The surface that the binder covers is mostly helical, a patch of hydrophobic side chains bordered by charged and polar ones. It belongs to a DUF86 domain-containing protein from Ideonella sp., and the binder is a 63-residue minibinder with three helices.

Target sequence: MSYQPRLLDYLEHMEEGLEVATQALADVEENVFVNEHASVRLIAFGVRAAILQIGEAAISIHKRYRAFEDAHPEVEWAKIGDMRNFLAHEYFAVDYQLIWDAVKHFMPILQAQLPALRSHAEKLEPPSSQPAYRPKP

Starting binder: SAKEFIDATAEKFEEAFDAFMASGVADDSMSEEKVEEYLRRFVRAMKDFFDNHPEEIREALRQ

Backbone model:
Amino acid sequence: MSYQPRLLDYLEHMEEGLEVATQALADVEENVFVNEHASVRLIAFGVRAAILQIGEAAISIHKRYRAFEDAHPEVEWAKIGDMRNFLAHEYFAVDYQLIWDAVKHFMPILQAQLPALRSHAEKLEPPSSQPAYRPKP
Amino acid sequence: SAKEFIDATAEKFEEAFDAFMASGVADDSMSEEKVEEYLRRFVRAMKDFFDNHPEEIREALRQ
């Protein structure tokens, strides 16, 4: 029997990734992040991993919860998926300016949208549809 | 020093992630669910590190 995360789990994965990415850069200056790569190596890696998680969750929503995706056209679902594909392109080279812009200019918008998405998803999930695994808050 | 600690930690995370990517790409041995589970664990480990070592990170940025 296979485990499949529910819509709420995917939204929680997005929230976790957004929190990590925004917190990782909260005290970092743009010129340091973009130009001082050795100094921000660990921070940049953490942000890249967070973007992967956010993107994987959004792609899963697109594949499994298309009606929910369609109900929220205010969310830039394609841009979220592009961030994940962005990391696939950066397998050979990291574009620190693009990562910075995603975290500082795009992610706050998505972060502000998530409470409404979560509230909606909570009303959609059937009570008998519970995951075998439940992540801690 | 804080920078040496942070750099050693970065190498450790990078080695684990590279091993994961190599194993996930090598054949069809890793499902999308396993990739997702690994990423969640990895991101949580990164978050825990950032939460528990803010001063070391801040000091490493100054060096």

The structures here are computed, and every effect on binding reflects a prediction model's assessment of the interface, not a measurement. Mutations are always in the binder. Each design is made from, and compared with, the best one so far, called the template.

In helix 1 of the starting binder, F13 rests against target L42, while E32 in helix 2 forms a salt bridge with target K63. What do F13->K and E32->L do together?

They are predicted to diminish binding sharply, and the model cannot place the binder with confidence. A lysine beside a hydrophobic leucine is plausibly costly, as is removing a lysine's acidic partner, but the two effects cannot be separated.

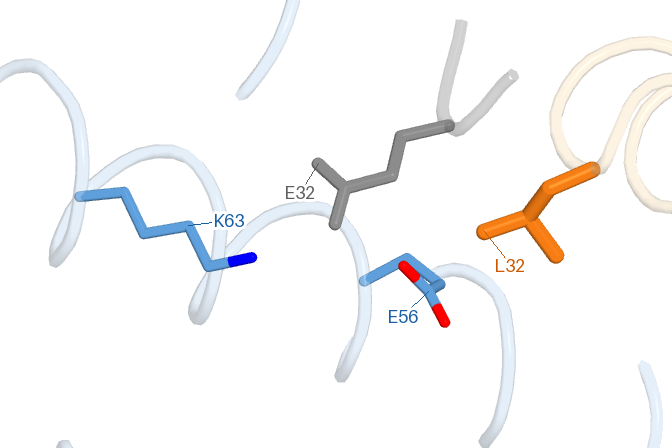
E32->L is overlaid on the template's pose near target E56 and K63, with the old side chain gray, the new one orange and target residues blue. The close-ups each come from a single predicted structure, whose polar contacts are dashed; the discussion ignores those that don't recur across predictions.

In helix 2, binder R40 lies against target H13 and hydrogen-bonds to it, with a backbone hydrogen bond to target Q53 as well. Binder F50 contacts target V20, A24, I43 and G46. How do R40->M and F50->N fare?

The design underperforms in silico. M40 keeps the packing and the backbone bond but loses the hydrogen bond to target H13, and N50 makes no lasting contact. A small polar amide is probably a poor substitute for a ring in such nonpolar surroundings.

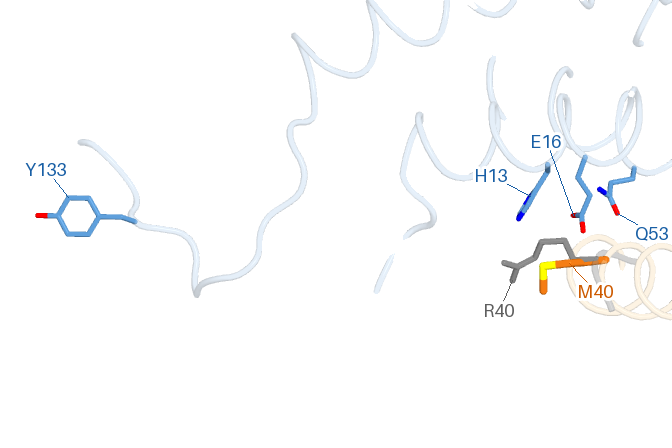
R40->M is shown with target H13, E16, Q53 and Y133.

What if R40->S is paired with K47->V, shortening both the helix 2 arginine at target H13 and the lysine that leans on target V20?

The predicted effect is strongly negative, with no reliable binding pose. Serine and valine may lack the reach of the originals, and both favor a helix less.

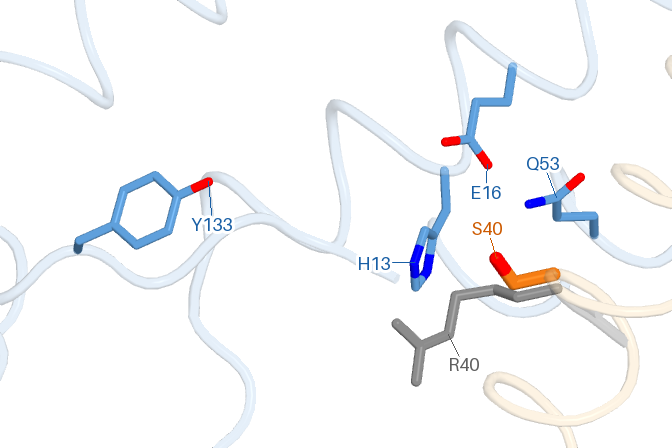
R40->S is shown with target H13, E16, Q53 and Y133.

Binder A10 in helix 1 sits against target R41 and L42, and binder E36 in helix 2 touches and hydrogen-bonds to target H13. What follows from A10->S and E36->Y?

The pair is predicted to be harmful. Y36 keeps the hydrogen bond and spreads over target P5, Y10, H13 and E56, but S10 retains only target L42. Binder T9 loses that leucine, and binder R40 loses its backbone bond to target Q53. The tyrosine's wider footprint may come at the cost of the surrounding fit.

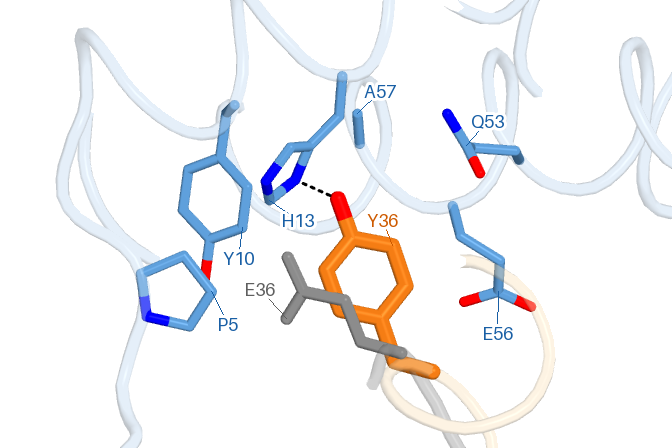
E36->Y is shown with target P5, Y10, H13, Q53, E56 and A57.

Binder D51 in helix 2 only grazes target Q23, whereas I57 in helix 3 meets target I43. How does the binder respond to D51->E and I57->A?

It underperforms badly in silico, and neither new residue holds a contact with the target. Since D51 did little at the interface, the likelier cause is the loss of isoleucine's hydrophobic bulk against target I43.

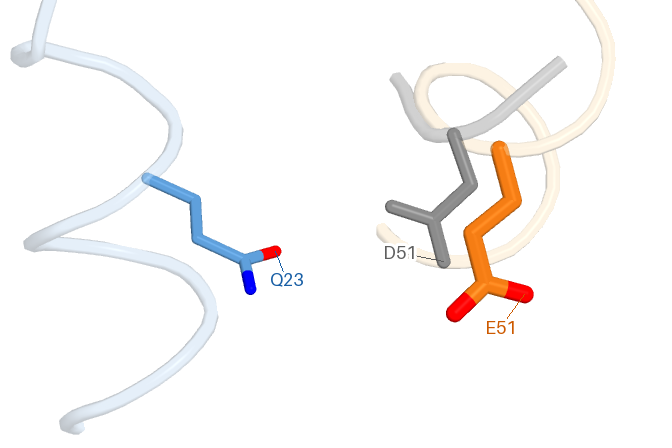
D51->E is shown with target Q23.

Take binder F13, on target L42, and binder K47, on target V20, again. What is the effect of F13->M with K47->W?

The predicted effect is negative. Yet M13 touches target L42 and F45, and W47 touches target E19 and V20, so both keep their old partners and add more. The contacts do not explain this result.

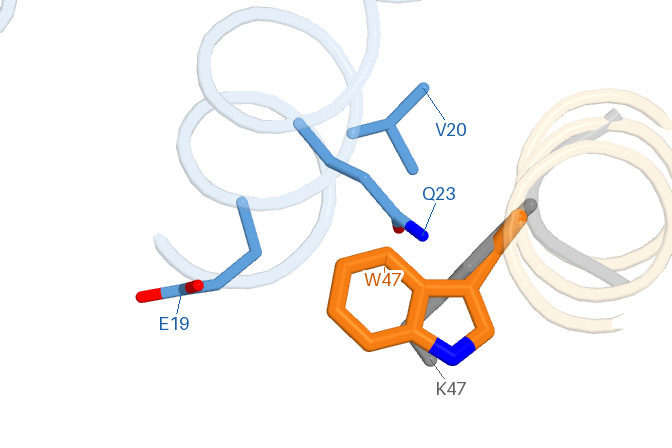
K47->W is shown with target E19, V20 and Q23.

Binder T9 in helix 1 adjoins target L42, and V43 in helix 2 nestles among target V20, A49 and Q53. What happens with the larger side chains of T9->F and V43->R?

The design is predicted to be very harmful to binding, and no dependable pose emerges. Valine's snug, largely nonpolar site seems ill suited to a long, charged arginine, though the phenylalanine could contribute too.

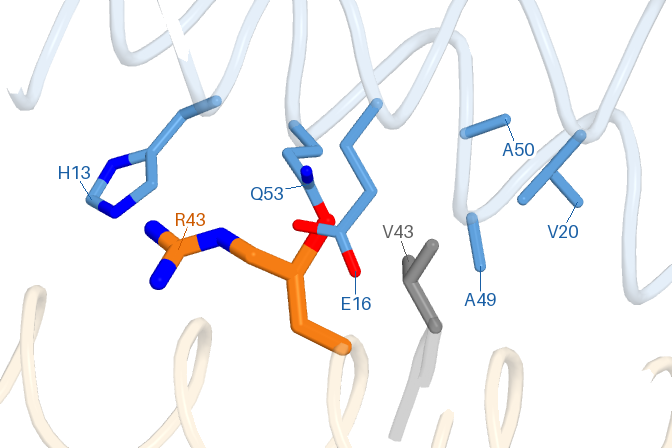
V43->R is shown with target H13, E16, V20, A49, A50 and Q53.

In helix 1, binder D7 just brushes target R41, and D18 has no regular partner on the target. What do D7->L and D18->N bring?

They are predicted to boost binding, and this design becomes the template. L7 only skims target A38, but N18 now lies against target Y91. Binder M21 and A26 also reach that tyrosine, and M21 meets target L52. Removing the negative charges may let this part of the binder settle closer, although neither mutation can be credited alone.

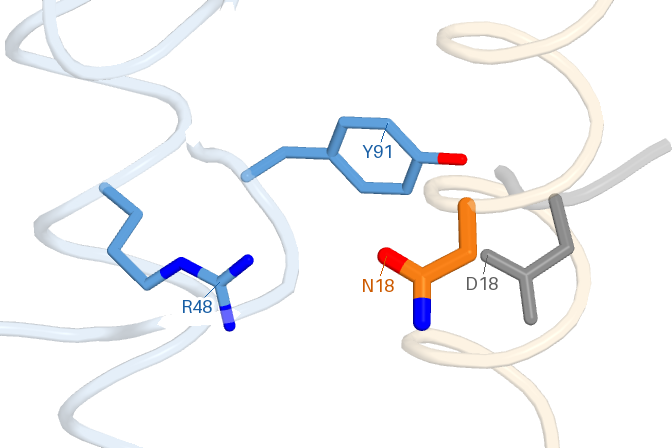
D18->N is shown with target R48 and Y91.

In this template, binder loop residue A26 touches target Y91 and makes a backbone hydrogen bond with target H89. Binder E36 pairs with target R6 and hydrogen-bonds to target H13. How do A26->L and E36->Q compare?

They are predicted to be harmless but no improvement, so the template stays. L26 contacts target E56, R84 and A88, with a backbone bond to R84, while Q36 hydrogen-bonds to target S60. The salt bridges from binder E36, D28 and E32 to target R6, R84 and K63, respectively, disappear, so gains and losses may cancel.

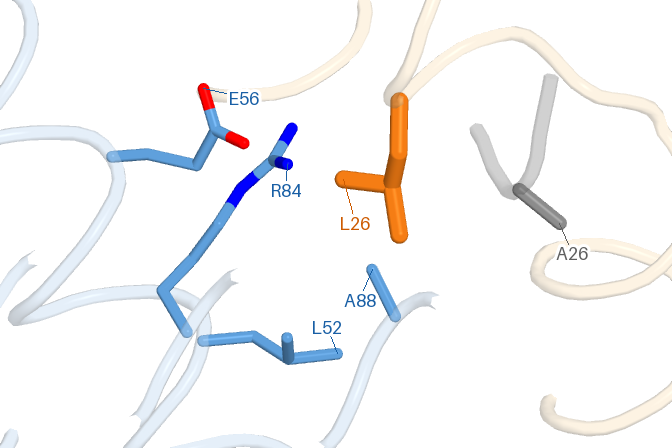
A26->L is shown with target L52, E56, R84 and A88, the old binder overlaid on the new pose.

Binder E33 in helix 2 has no persistent target contact, and F50 now sits among target A24, L42, I43 and G46. What comes of E33->D and F50->Y?

The predicted effect is neutral, and neither mutation is kept. D33 forms a salt bridge with target R64 as binder E32 gives one up. Y50 stays against target A24 and I43 and hydrogen-bonds to the backbone of target L42 and I43. Unlike asparagine, tyrosine preserves the ring, which may be why it is tolerated.

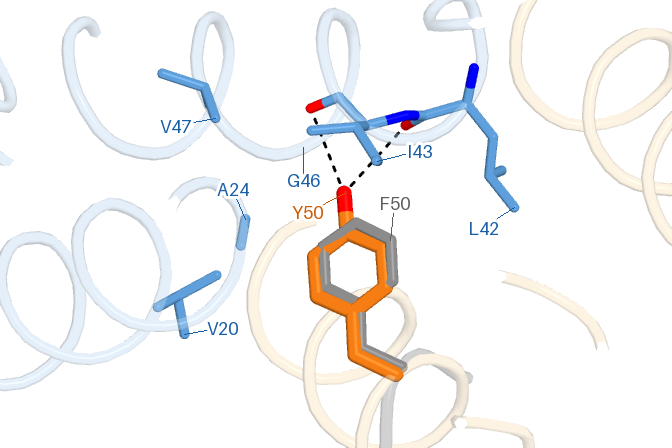
F50->Y is shown with target V20, A24, L42, I43, G46 and V47.

Binder I6 and T9, a turn apart in helix 1, both lean on target L42. Do I6->M and T9->W change the prediction?

The design performs about as well as the template in silico and does not replace it. M6 keeps the hydrophobic contact, while W9 hardly meets the leucine. Tolerance of so large a ring at position 9 suggests that V43->R was the main difficulty in the design containing T9->F.

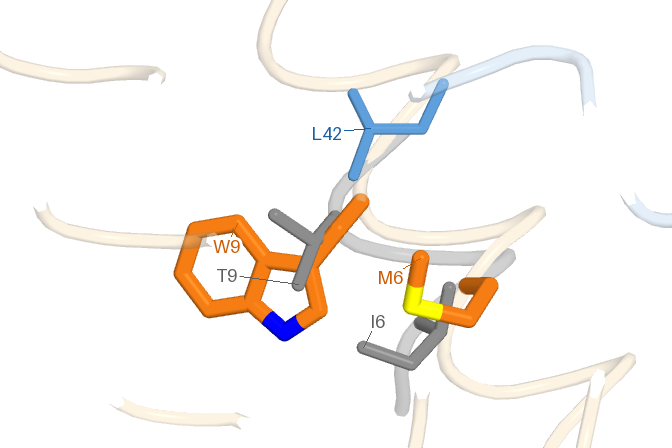
I6->M and T9->W are shown with target L42.

Binder R44 in helix 2 forms a salt bridge with target E16. What is the result of R44->D together with I6->E, which replaces the isoleucine on target L42?

Binding is predicted to diminish greatly, and the binder's placement becomes uncertain. Aspartate would face a like charge, and glutamate, unlike methionine, would bring a charge to the hydrophobic leucine. Either could be enough.

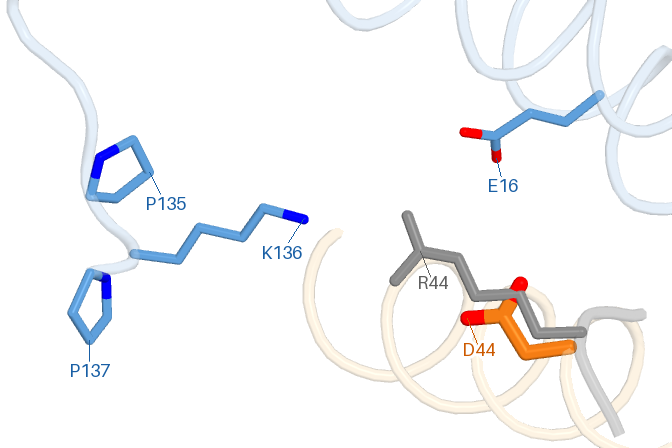
R44->D is shown with target E16, P135, K136 and P137.

Binder E14 in helix 1 makes a salt bridge with target R41, and A26 in the loop contacts target H89 and Y91. How do E14->F and A26->S turn out?

The predicted effect is negative and large. F14 lies against target R41 and F45 but cannot form the salt bridge, and S26 drifts out of steady contact. Binder E11 picks up the arginine, apparently without making up for these losses or for binder T9 and A10 slipping off target L42 and R41, respectively.

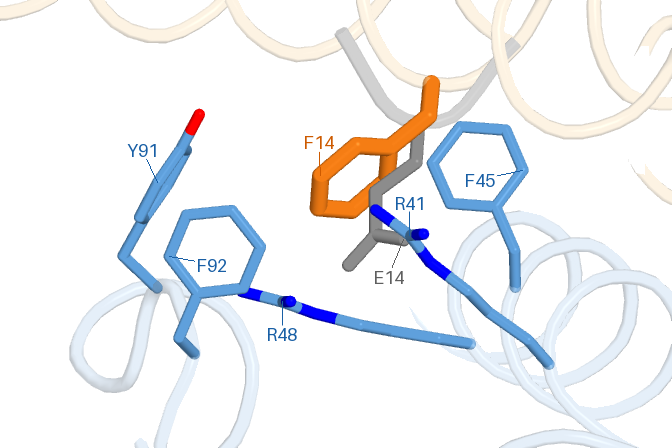
E14->F is shown with target R41, F45, R48, Y91 and F92.

Suppose E14->F, at the same salt bridge, comes with L39->V, at a helix 2 leucine touching target L52 and Q53. What then?

This design also falls far short of the template in silico. V39 keeps both partners, F14 touches only target F45, and binder T9 again loses target L42. E14->F is common to both designs, which suggests, without proving, that target R41 favors an acid at position 14.

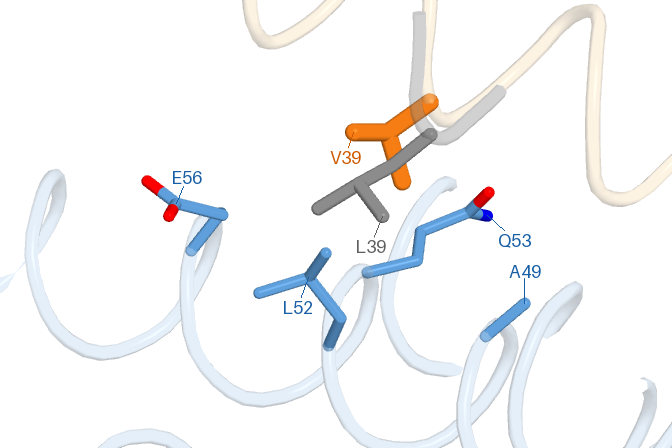
L39->V is shown with target A49, L52, Q53 and E56.

Binder M46 in helix 2 rests on target L42 and G46. What does M46->A do alongside A26->L, in the loop by target H89 and Y91?

The combination is predicted to be helpful and becomes the template. L26 lies against target R84 and A88, with a backbone bond to R84. A46 meets target F45, as does binder F42, and binder V43 gains target E16. Binder D28 loses its salt bridge to target R84, and binder E36 its hydrogen bond to target H13. The smaller alanine may let helix 2 sit closer, but since A26->L previously came with E36->Q, neither mutation's share is known.

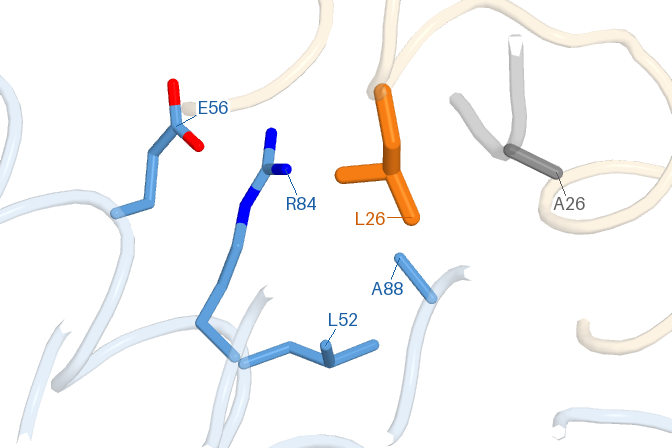
A26->L is shown with target L52, E56, R84 and A88, the old binder overlaid on the new pose.

Binder E11 in helix 1 has only slight contact with target R41, and K47 still leans on target V20. What about reversing their charges with E11->R and K47->D?

This is predicted to be severely harmful, leaving no trustworthy pose. R11 could repel target R41, while D47 would lack lysine's long nonpolar stem and sit near target E16.

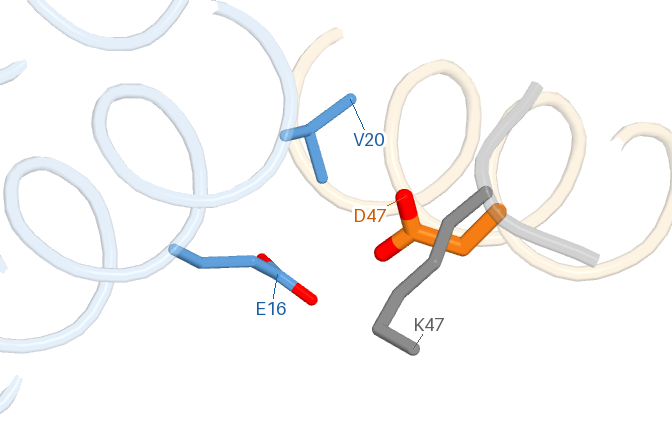
K47->D is overlaid on the template's pose near target E16 and V20.

In helix 2, binder A46 touches target F45, and F49 touches target L42. What do A46->S and F49->L yield?

The design underperforms by a wide margin in silico. S46 scarcely reaches target G46, and L49 has no stable contact. Binder I6 and T9 lose target L42, which binder I57 and L61 take up instead. The more polar serine and smaller leucine probably unsettle the packing around it.

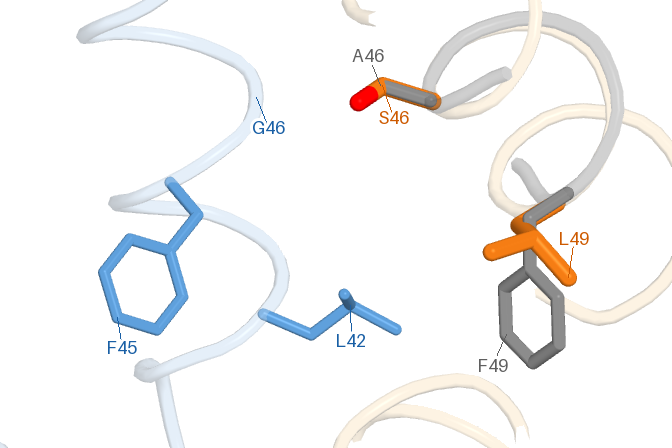
A46->S and F49->L are shown with target L42, F45 and G46.

The best design overall carries D7->L, D18->N, A26->L and M46->A. It far outperforms the starting binder in silico, and its interface is predicted with confidence.

Final binder: SAKEFILATAEKFEEAFNAFMASGVLDDSMSEEKVEEYLRRFVRAAKDFFDNHPEEIREALRQ

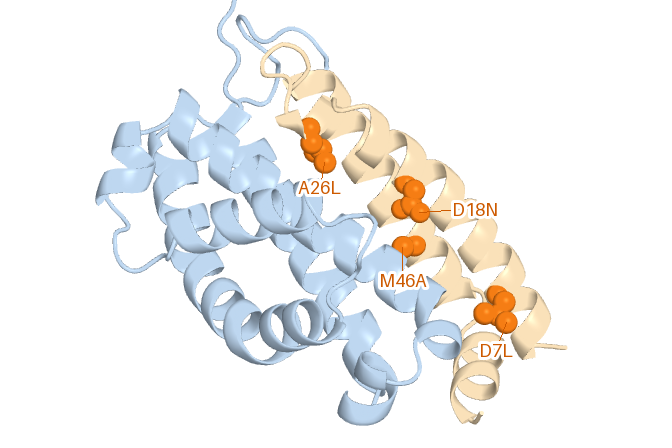
The final complex is shown with the target pale blue, the binder pale orange and the side chains that differ from the start as orange spheres.

For this target, the predictions favor a hydrophobic center, although paired mutations make every single-position preference an inference. Binder I6, A10, F13, F17, F42 and F49, with T9 and a small A46, cover target L42 and F45. Position 50 suits an aromatic ring, which joins I57 and L61 around target I43. A compact V43 fits by target V20, A49 and A50, while M21 and L39 cover target L52, and L26 reaches target R84 and A88.

Around that center, the predictions favor complementary charges: binder E14 for target R41, E32 for target K63, E36 for target R6, and R40 and R44 for target E16, with R40 also bonding to target H13. Lysine remains the favored choice at binder position 47, and uncharged residues at 7 and 18. The predictions argue against placing charges on target L42 or at binder position 43, setting like charges face to face, and shrinking the hydrophobic side chains at binder positions 49, 50 and 57.